The starting design was an 89-residue minibinder modelled against a general stress protein from Bacillus, or possibly one domain of it.

Target sequence: MNRAESIKIGEKSMTLKNLIELYRLCRSAQHQLYICTKKTMCKIKDLLELEMFRMSNREKECLIVIEGKEAETLIRKAKSIVYQTNVQ

Starting binder sequence: MRVLIKQYVNGKFDNEFTLEVDKEEIRHRLAMFLFVHVHLELDDPDSDVELPSVDDFELSEKPNGDLTAYVEVGDGKYSFRVEFIPLPQ

This is the structural model for those sequences.
């Protein structure tokens, strides 16, 4: 199993914009993105999977998991995305 | 395949549910469920508890096909266990 790193984020950070940026970050680095709750683990393979998660989720909190060789580096970038919503 | 998933915290039953899992991914899914359970429960900016990596997990398989993943966190202060129990088709 590859390395995995995670951050726990709240409902305010689960915006469509943030989720798309997380997906693009992971895809460009060939890392796997998962979005998880206590009852679900969504492997995000494309934007359709991402939208299906967003439309169906009722939890106030989720865990963002990035799996891959550079997971530690990418999770730090993911923190910048979700907590500093726009650098521009 | 369908599996019954049981989750335990500090030896005490926490929850259970069933899920469809690819047979080829079952050990990966088991490890990821444990990872997610631990991190959802213990990831807290006010806590100094060091969270485990997947490499810290103890995975085992019984002859009957049941799978278990286990980890201790915080020098034994917490223990987490996830069991995957294959169900008849």
């Amino acid at each position: 199993m590859n390395r995995a790193e995670s951050i726990k984020i709240g409902e305010k950070s689960m915006t469509l914009k943030n989720l798309i940026e997380l997906y693009r970050l992971c895809r460009s680095a060939q890392h796997q993105l998962y979005i998880c709750t206590k009852k679900t683990m969504c492997k995000i393979k494309d934007l359709l999977e991402l939208e299906m998660f967003r439309m169906s989720n009722r939890e106030k909190e989720c865990l963002i998991v990035i799996e891959g060789k550079e997971a530690e580096t990418l999770i730090r970038k993911a923190k910048s995305i979700v907590y500093q919503t726009n650098v521009q | 395949m369908r599996v019954l998933i049981k989750q335990y915290v500090n030896g005490k039953f926490d929850n259970e549910f069933t899920l469809e899992v690819d047979k080829e991914e079952i050990r990966h899914r088991l490890a990821m469920f444990l990872f997610v359970h631990v991190h959802l429960e213990l990831d807290d900016p006010d806590s100094d508890v060091e969270l485990p990596s997947v490499d810290d997990f103890e995975l085992s398989e019984k002859p009957n096909g049941d799978l278990t993943a286990y980890v201790e966190v915080g020098d034994g202060k917490y223990s987490f266990r996830v069991e995957f129990i294959p169900l008849p088709q």

The binder laid its first helix across the target's strands. At one end, its His28 hydrogen-bonded to target Glu67. In the middle, binder Met32, Phe35 and Val36 covered a largely nonpolar surface that included target Ala4, Tyr34, Cys36, Met41, Leu63 and Val65. Farther along, binder His39 hydrogen-bonded to target Ser6, while Leu40 and Asp43 made backbone hydrogen bonds to target Lys8. All structures and outcomes here came from computational prediction, and none was measured in an assay.

## Variant 1: position 40

Methionine in place of the binder's Leu40 was predicted to be harmless but no help, so the starting design remained the current lead. Leucine had rested against target Thr37, Lys38 and Leu63. Methionine kept only Leu63 and the backbone hydrogen bond to Lys8, which suggested that a flexible nonpolar side chain was enough here.

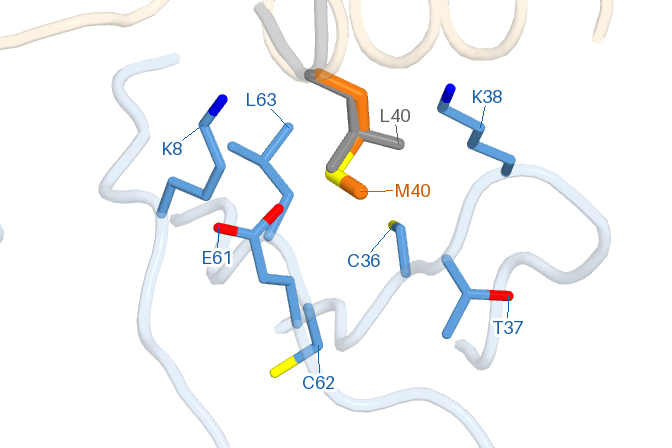
Methionine in place of Leu40 near target Lys8, Thr37, Lys38 and Leu63, with the old side chain gray, the new one orange and the target's residues blue. The close-ups each come from a single predicted structure, whose polar contacts are dashed; a bond that most other predictions lack is treated as absent in the text.

## Variant 2: positions 28 and 32

With phenylalanine in place of His28 and serine in place of Met32, predicted affinity fell. The model could not place the binder reliably. Phenylalanine cannot reproduce histidine's hydrogen bond to target Glu67, and serine is too small to cover target Met1, Tyr34, Met41 and Val65 as methionine had. Either loss could have been responsible.

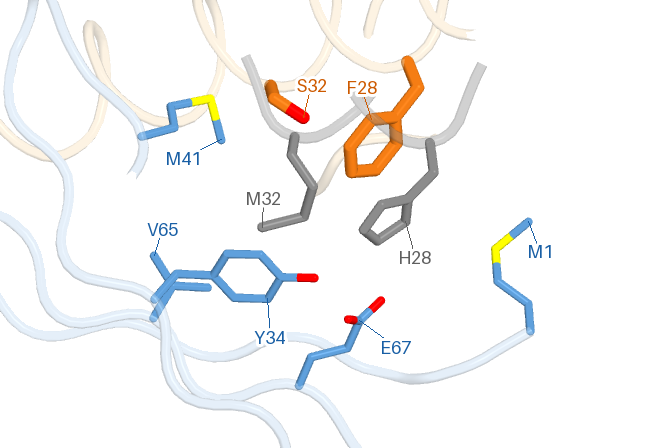
Phenylalanine in place of His28 and serine in place of Met32, with target Tyr34, Met41 and Glu67.

## Variant 3: positions 7, 36 and 41

Arginine in place of Gln7, isoleucine in place of Val36 and asparagine in place of Glu41 were together predicted to be harmful. No dependable arrangement emerged. Binder Glu41 had formed a salt bridge with target Lys38, which Gln7 grazed, so the mutations removed a negative charge and added a positive one near that lysine. Isoleucine might also have crowded target Cys36 and Leu63.

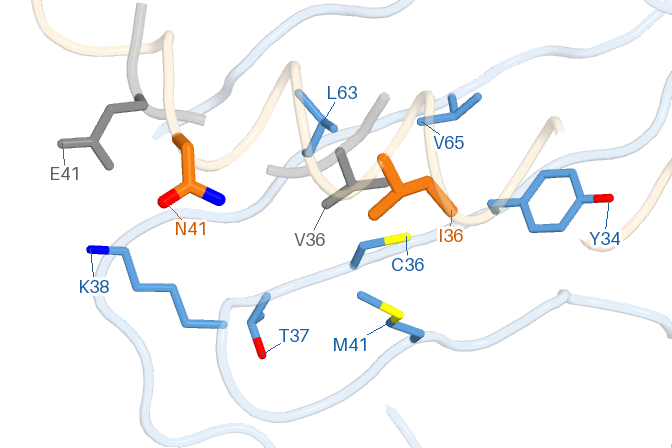
Isoleucine in place of Val36 and asparagine in place of Glu41, with target Cys36, Lys38 and Leu63.

## Variant 4: position 32

Predicted affinity dropped with lysine in place of Met32, and the binder's position became uncertain. Lysine is about as long as methionine, but it would bring a charge to the mostly nonpolar patch around target Tyr34, Met41 and Val65. The cost of shedding water from that charge was a likely explanation.

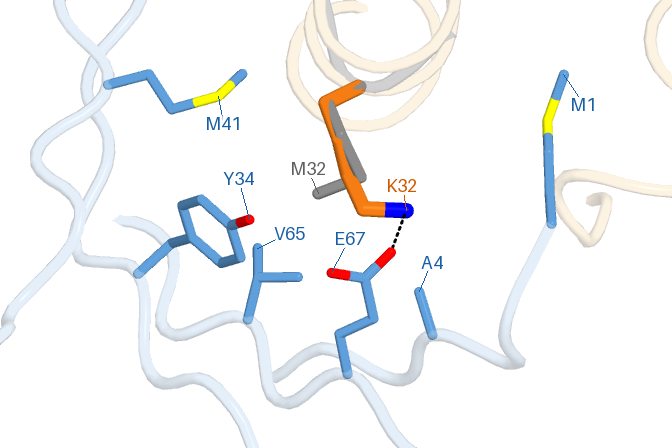
Lysine in place of Met32, with target Met1, Tyr34, Met41 and Val65.

## Variant 5: position 40

Glutamate in place of Leu40 was predicted to be very harmful, leaving no trustworthy model of the complex. Target Lys8 and Lys38 might seem to invite an acid, but leucine had also lain against target Leu63. The site probably needed nonpolar cover more than an opposite charge.

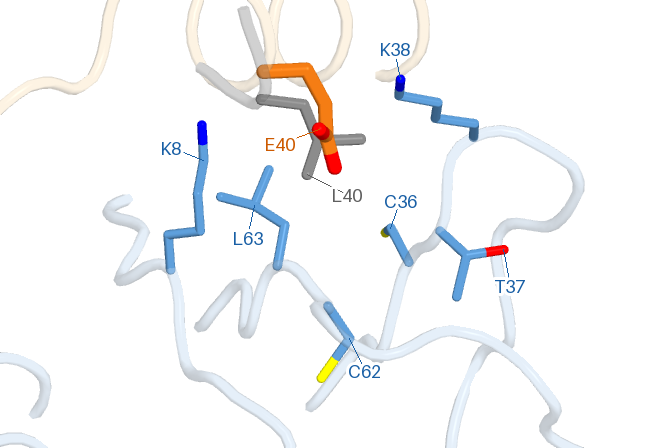
Glutamate in place of Leu40, with target Lys8, Lys38 and Leu63.

## Variant 6: positions 40 and 43

Tryptophan in place of Leu40, together with leucine in place of Asp43, raised predicted affinity, and this variant became the current lead. The larger ring kept the old contacts and also reached target Glu61 and Cys62. Binder Leu43 lacked the aspartate's backbone hydrogen bond but lay against target Ile7 as well as Lys8. Elsewhere, binder Val36 gained contact with target Met41 and His39 settled against target Ser6, while Ala31 and Met32 left target Met1. Broader nonpolar contact may have helped, though neither mutation could be credited alone.

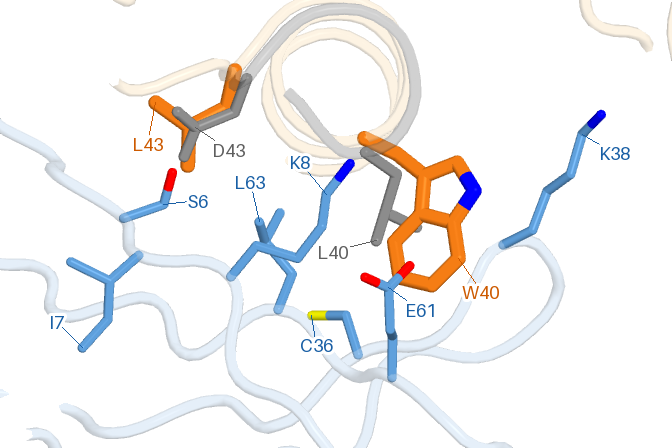
Tryptophan in place of Leu40 and leucine in place of Asp43, with target Ile7, Lys8, Glu61 and Leu63.

## Variant 7: position 14

Tryptophan in place of Asp14 lowered predicted affinity. In the current lead, this aspartate on the binder's second strand formed a salt bridge with target Lys38. Tryptophan found no lasting contact, so the mutation appeared to give up a useful charge pair for nothing.

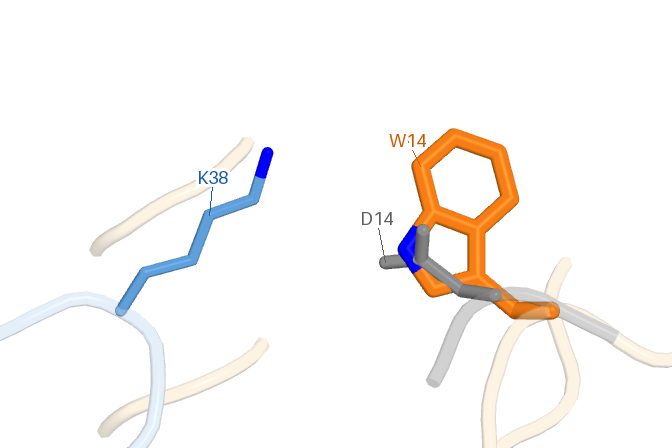
Tryptophan in place of Asp14, with target Lys38.

## Variant 8: position 17

Predicted affinity was essentially unchanged by tryptophan in place of Phe17, and the mutation was not kept. Both rings lay against Lys39 in a target loop, and tryptophan added a hydrogen bond to that residue's backbone. Such a bond may gain little at the edge of an interface, where water competes for it.

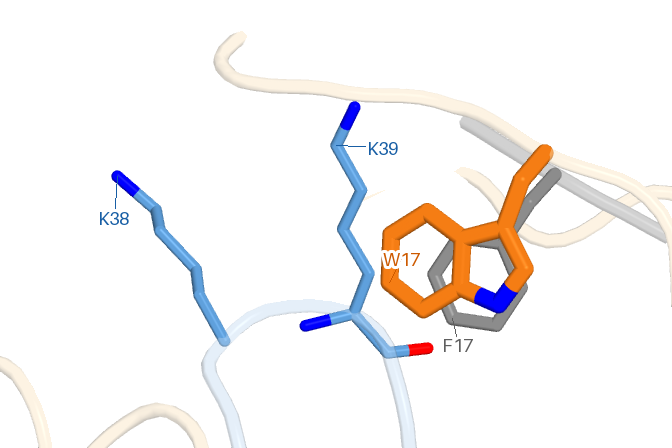
Tryptophan in place of Phe17, with target Lys38 and Lys39.

## Variant 9: position 28

Tyrosine in place of His28 was predicted to be harmful. Like histidine, it touched and hydrogen-bonded to target Glu67, and it added contact with target Met1 and a hydrogen bond to target Tyr34. The contacts therefore did not explain the decline.

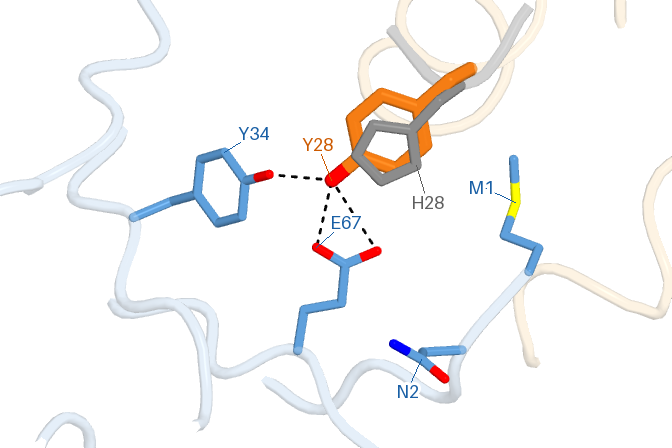
Tyrosine in place of His28, with target Met1, Tyr34 and Glu67.

## Variant 10: positions 35 and 39

With isoleucine in place of Phe35 and methionine in place of His39, predicted affinity fell steeply. The binder had no convincing placement. Phenylalanine had spread over target Ala4, Glu5, Ser6 and Val65, a surface that a smaller, branched side chain would probably cover poorly. Histidine had touched target Leu63 and made a hydrogen bond to Ser6 that methionine could hardly replace. The two effects could not be separated.

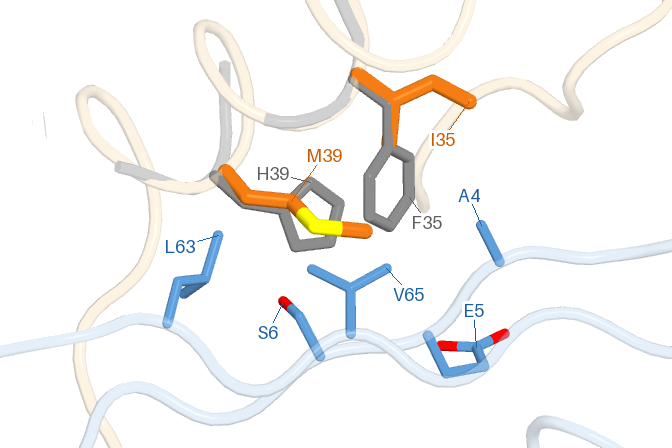
Isoleucine in place of Phe35 and methionine in place of His39, with target Ala4, Ser6, Leu63 and Val65.

## Variant 11: positions 35, 40 and 43

The combination of valine in place of Phe35, phenylalanine in place of Trp40 and phenylalanine in place of Leu43 was predicted to be severely harmful. The model did not settle on a complex. Losing the ring at binder position 35 was common to this variant and the previous one, making it a reasonable suspect. However, the new rings might also have fitted badly against target Leu63 or Ile7.

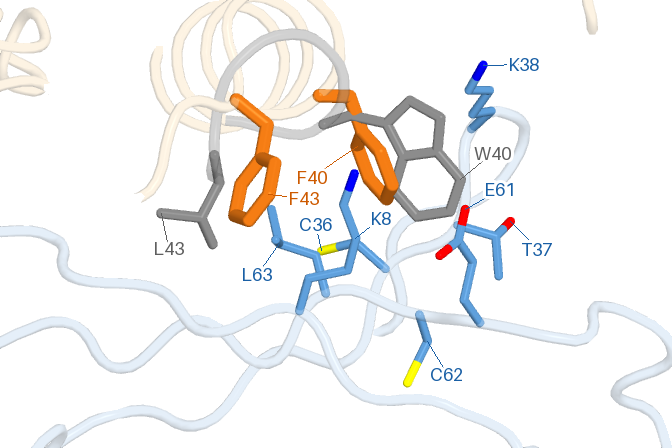
Phenylalanine in place of both Trp40 and Leu43, with target Lys8, Lys38 and Leu63.

## Variant 12: position 33

Glutamine in place of Phe33 was predicted to be helpful and was carried into the current lead. Phenylalanine had leaned on target Met41, which glutamine only brushed, so added contact could not account for the gain. Perhaps a polar residue that favors helices suited this spot better than a bulky ring.

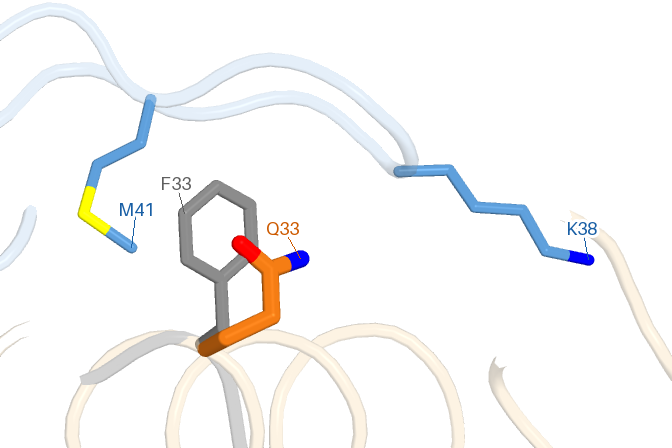
Glutamine in place of Phe33, with target Lys38 and Met41.

## Variant 13: positions 14 and 40

Arginine in place of Asp14 and glutamine in place of Trp40 together reduced predicted affinity. Arginine lost the salt bridge to target Lys38 and found no regular partner. Glutamine kept the backbone bond to target Lys8 and added a hydrogen bond to the backbone of Thr37, but of tryptophan's packing only Leu63 remained. The result fitted a preference for an acid at 14 and a nonpolar residue at 40, without isolating either.

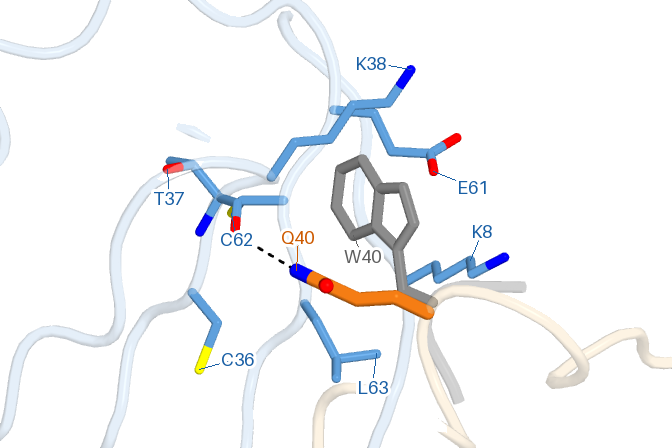
Glutamine in place of Trp40, with target Lys8, Thr37 and Leu63.

## Variant 14: positions 19, 40 and 54

Predicted affinity rose with glutamate in place of Leu19, methionine in place of Trp40 and leucine in place of Val54, and all three entered the current lead. Binder position 19 had no persistent target contact before or after. Methionine gave up target Glu61 and Cys62 but held Thr37, Lys38, Leu63 and the backbone bond to Lys8. Leu54 reached target Ala4 from a binder loop where valine had made no stable contact, while binder His28 lost its packing against target Glu67. The new loop contact may have contributed, but no variant tested it alone.

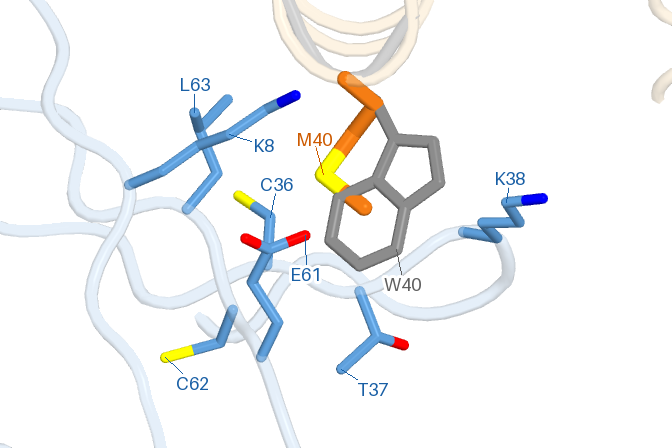
Methionine in place of Trp40, with target Thr37, Lys38, Glu61 and Leu63.

## Variant 15: position 43

Glutamate in place of Leu43 brought predicted affinity down. In the current lead, leucine lay along target Ser6, Ile7 and Lys8, with a backbone hydrogen bond to Lys8. Glutamate kept that bond and the Ile7 contact, and it hydrogen-bonded to Ser6, but it no longer packed against Ser6 or Lys8. Binder His39 also lost its packing on Ser6. This stretch of strand seemed to prefer nonpolar cover.

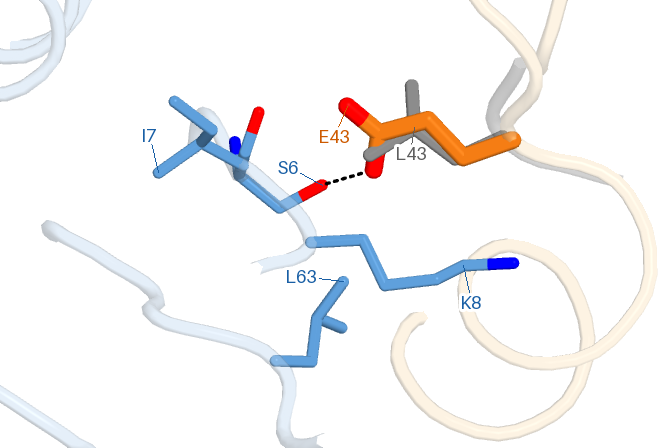
Glutamate in place of Leu43, with target Ser6, Ile7 and Lys8.

## Variant 16: positions 36 and 54

Methionine in place of Val36, paired with isoleucine in place of Leu54, caused a large fall in predicted affinity. Methionine kept target Cys36 and Met41 but lost Leu63, and isoleucine scarcely reached target Ala4. Binder Phe17 also lost target Lys39, and Met32 lost target Met41. A longer side chain in the middle of the helix may have unseated its neighbors, although the loop mutation could have shared the blame.

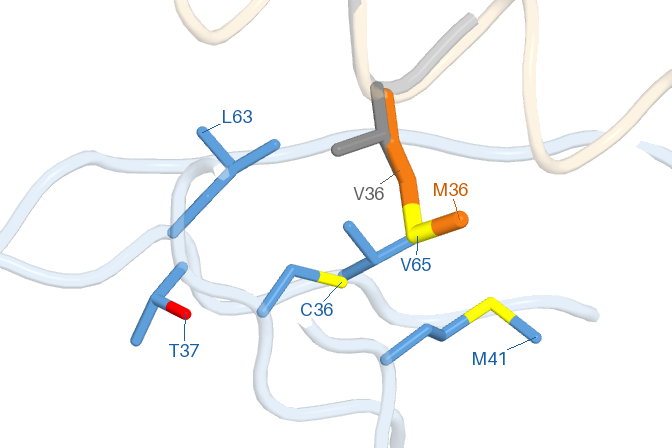
Methionine in place of Val36, with target Cys36, Met41 and Leu63.

## Variant 17: positions 29 and 33

Tyrosine in place of Arg29 and phenylalanine in place of Gln33 were jointly predicted to be harmful. Tyrosine touched target Met41 as arginine had, and phenylalanine regained its contact there, but binder Phe17 lost target Lys39. The decline agreed with the earlier preference for glutamine at 33, though tyrosine's share was unknown.

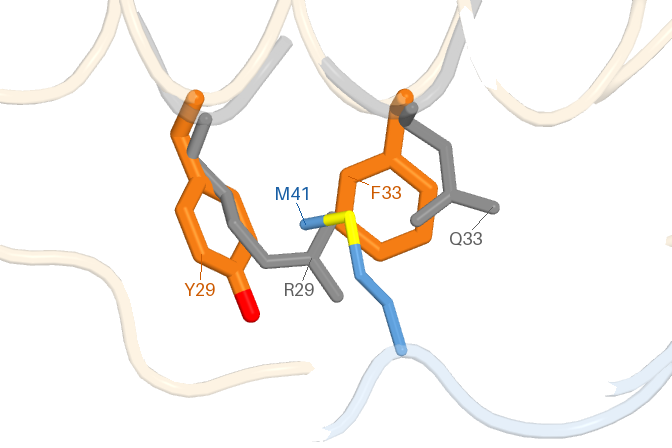
Tyrosine in place of Arg29 and phenylalanine in place of Gln33, with target Met41.

## The final design and what the target favored

Variant 14 was the best design overall, with a confidently modelled interface and predicted affinity far above the start. It carried glutamate in place of Leu19, glutamine in place of Phe33, methionine in place of Leu40, leucine in place of Asp43 and leucine in place of Val54.

Final binder sequence: MRVLIKQYVNGKFDNEFTEEVDKEEIRHRLAMQLFVHVHMELLDPDSDVELPSLDDFELSEKPNGDLTAYVEVGDGKYSFRVEFIPLPQ

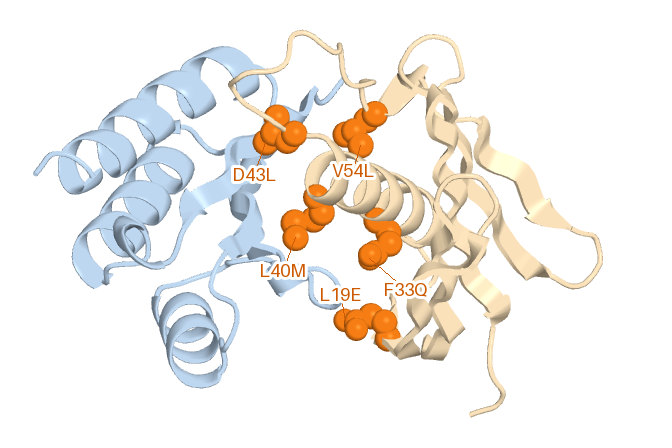
The whole final complex, with the target pale blue, the binder pale orange and the side chains that differ from the start as orange spheres.

The predictions favored a binder helix with a nonpolar center: methionine at 32 over target Tyr34 and Met41, phenylalanine at 35 over Ala4 to Ser6 and Val65, and compact valine at 36 against Cys36, Met41 and Leu63. Position 40 accepted leucine, methionine or tryptophan, and leucines at 43 and 54 extended the cover to target Ile7 and Ala4. Around this center, they favored histidines at 28 and 39 for target Glu67 and Ser6, aspartate at 14 for Lys38, an aromatic ring at 17 for Lys39, and glutamine over phenylalanine at 33. The evidence for positions 35, 36, 39 and 54 came only from combined mutations.

The predictions argued against lysine at 32, glutamate at 40 or 43, and removing acids that paired with target Lys38. Shrinking position 35 or enlarging 36 also looked risky, and an extra hydrogen bond was not in itself enough to raise predicted affinity.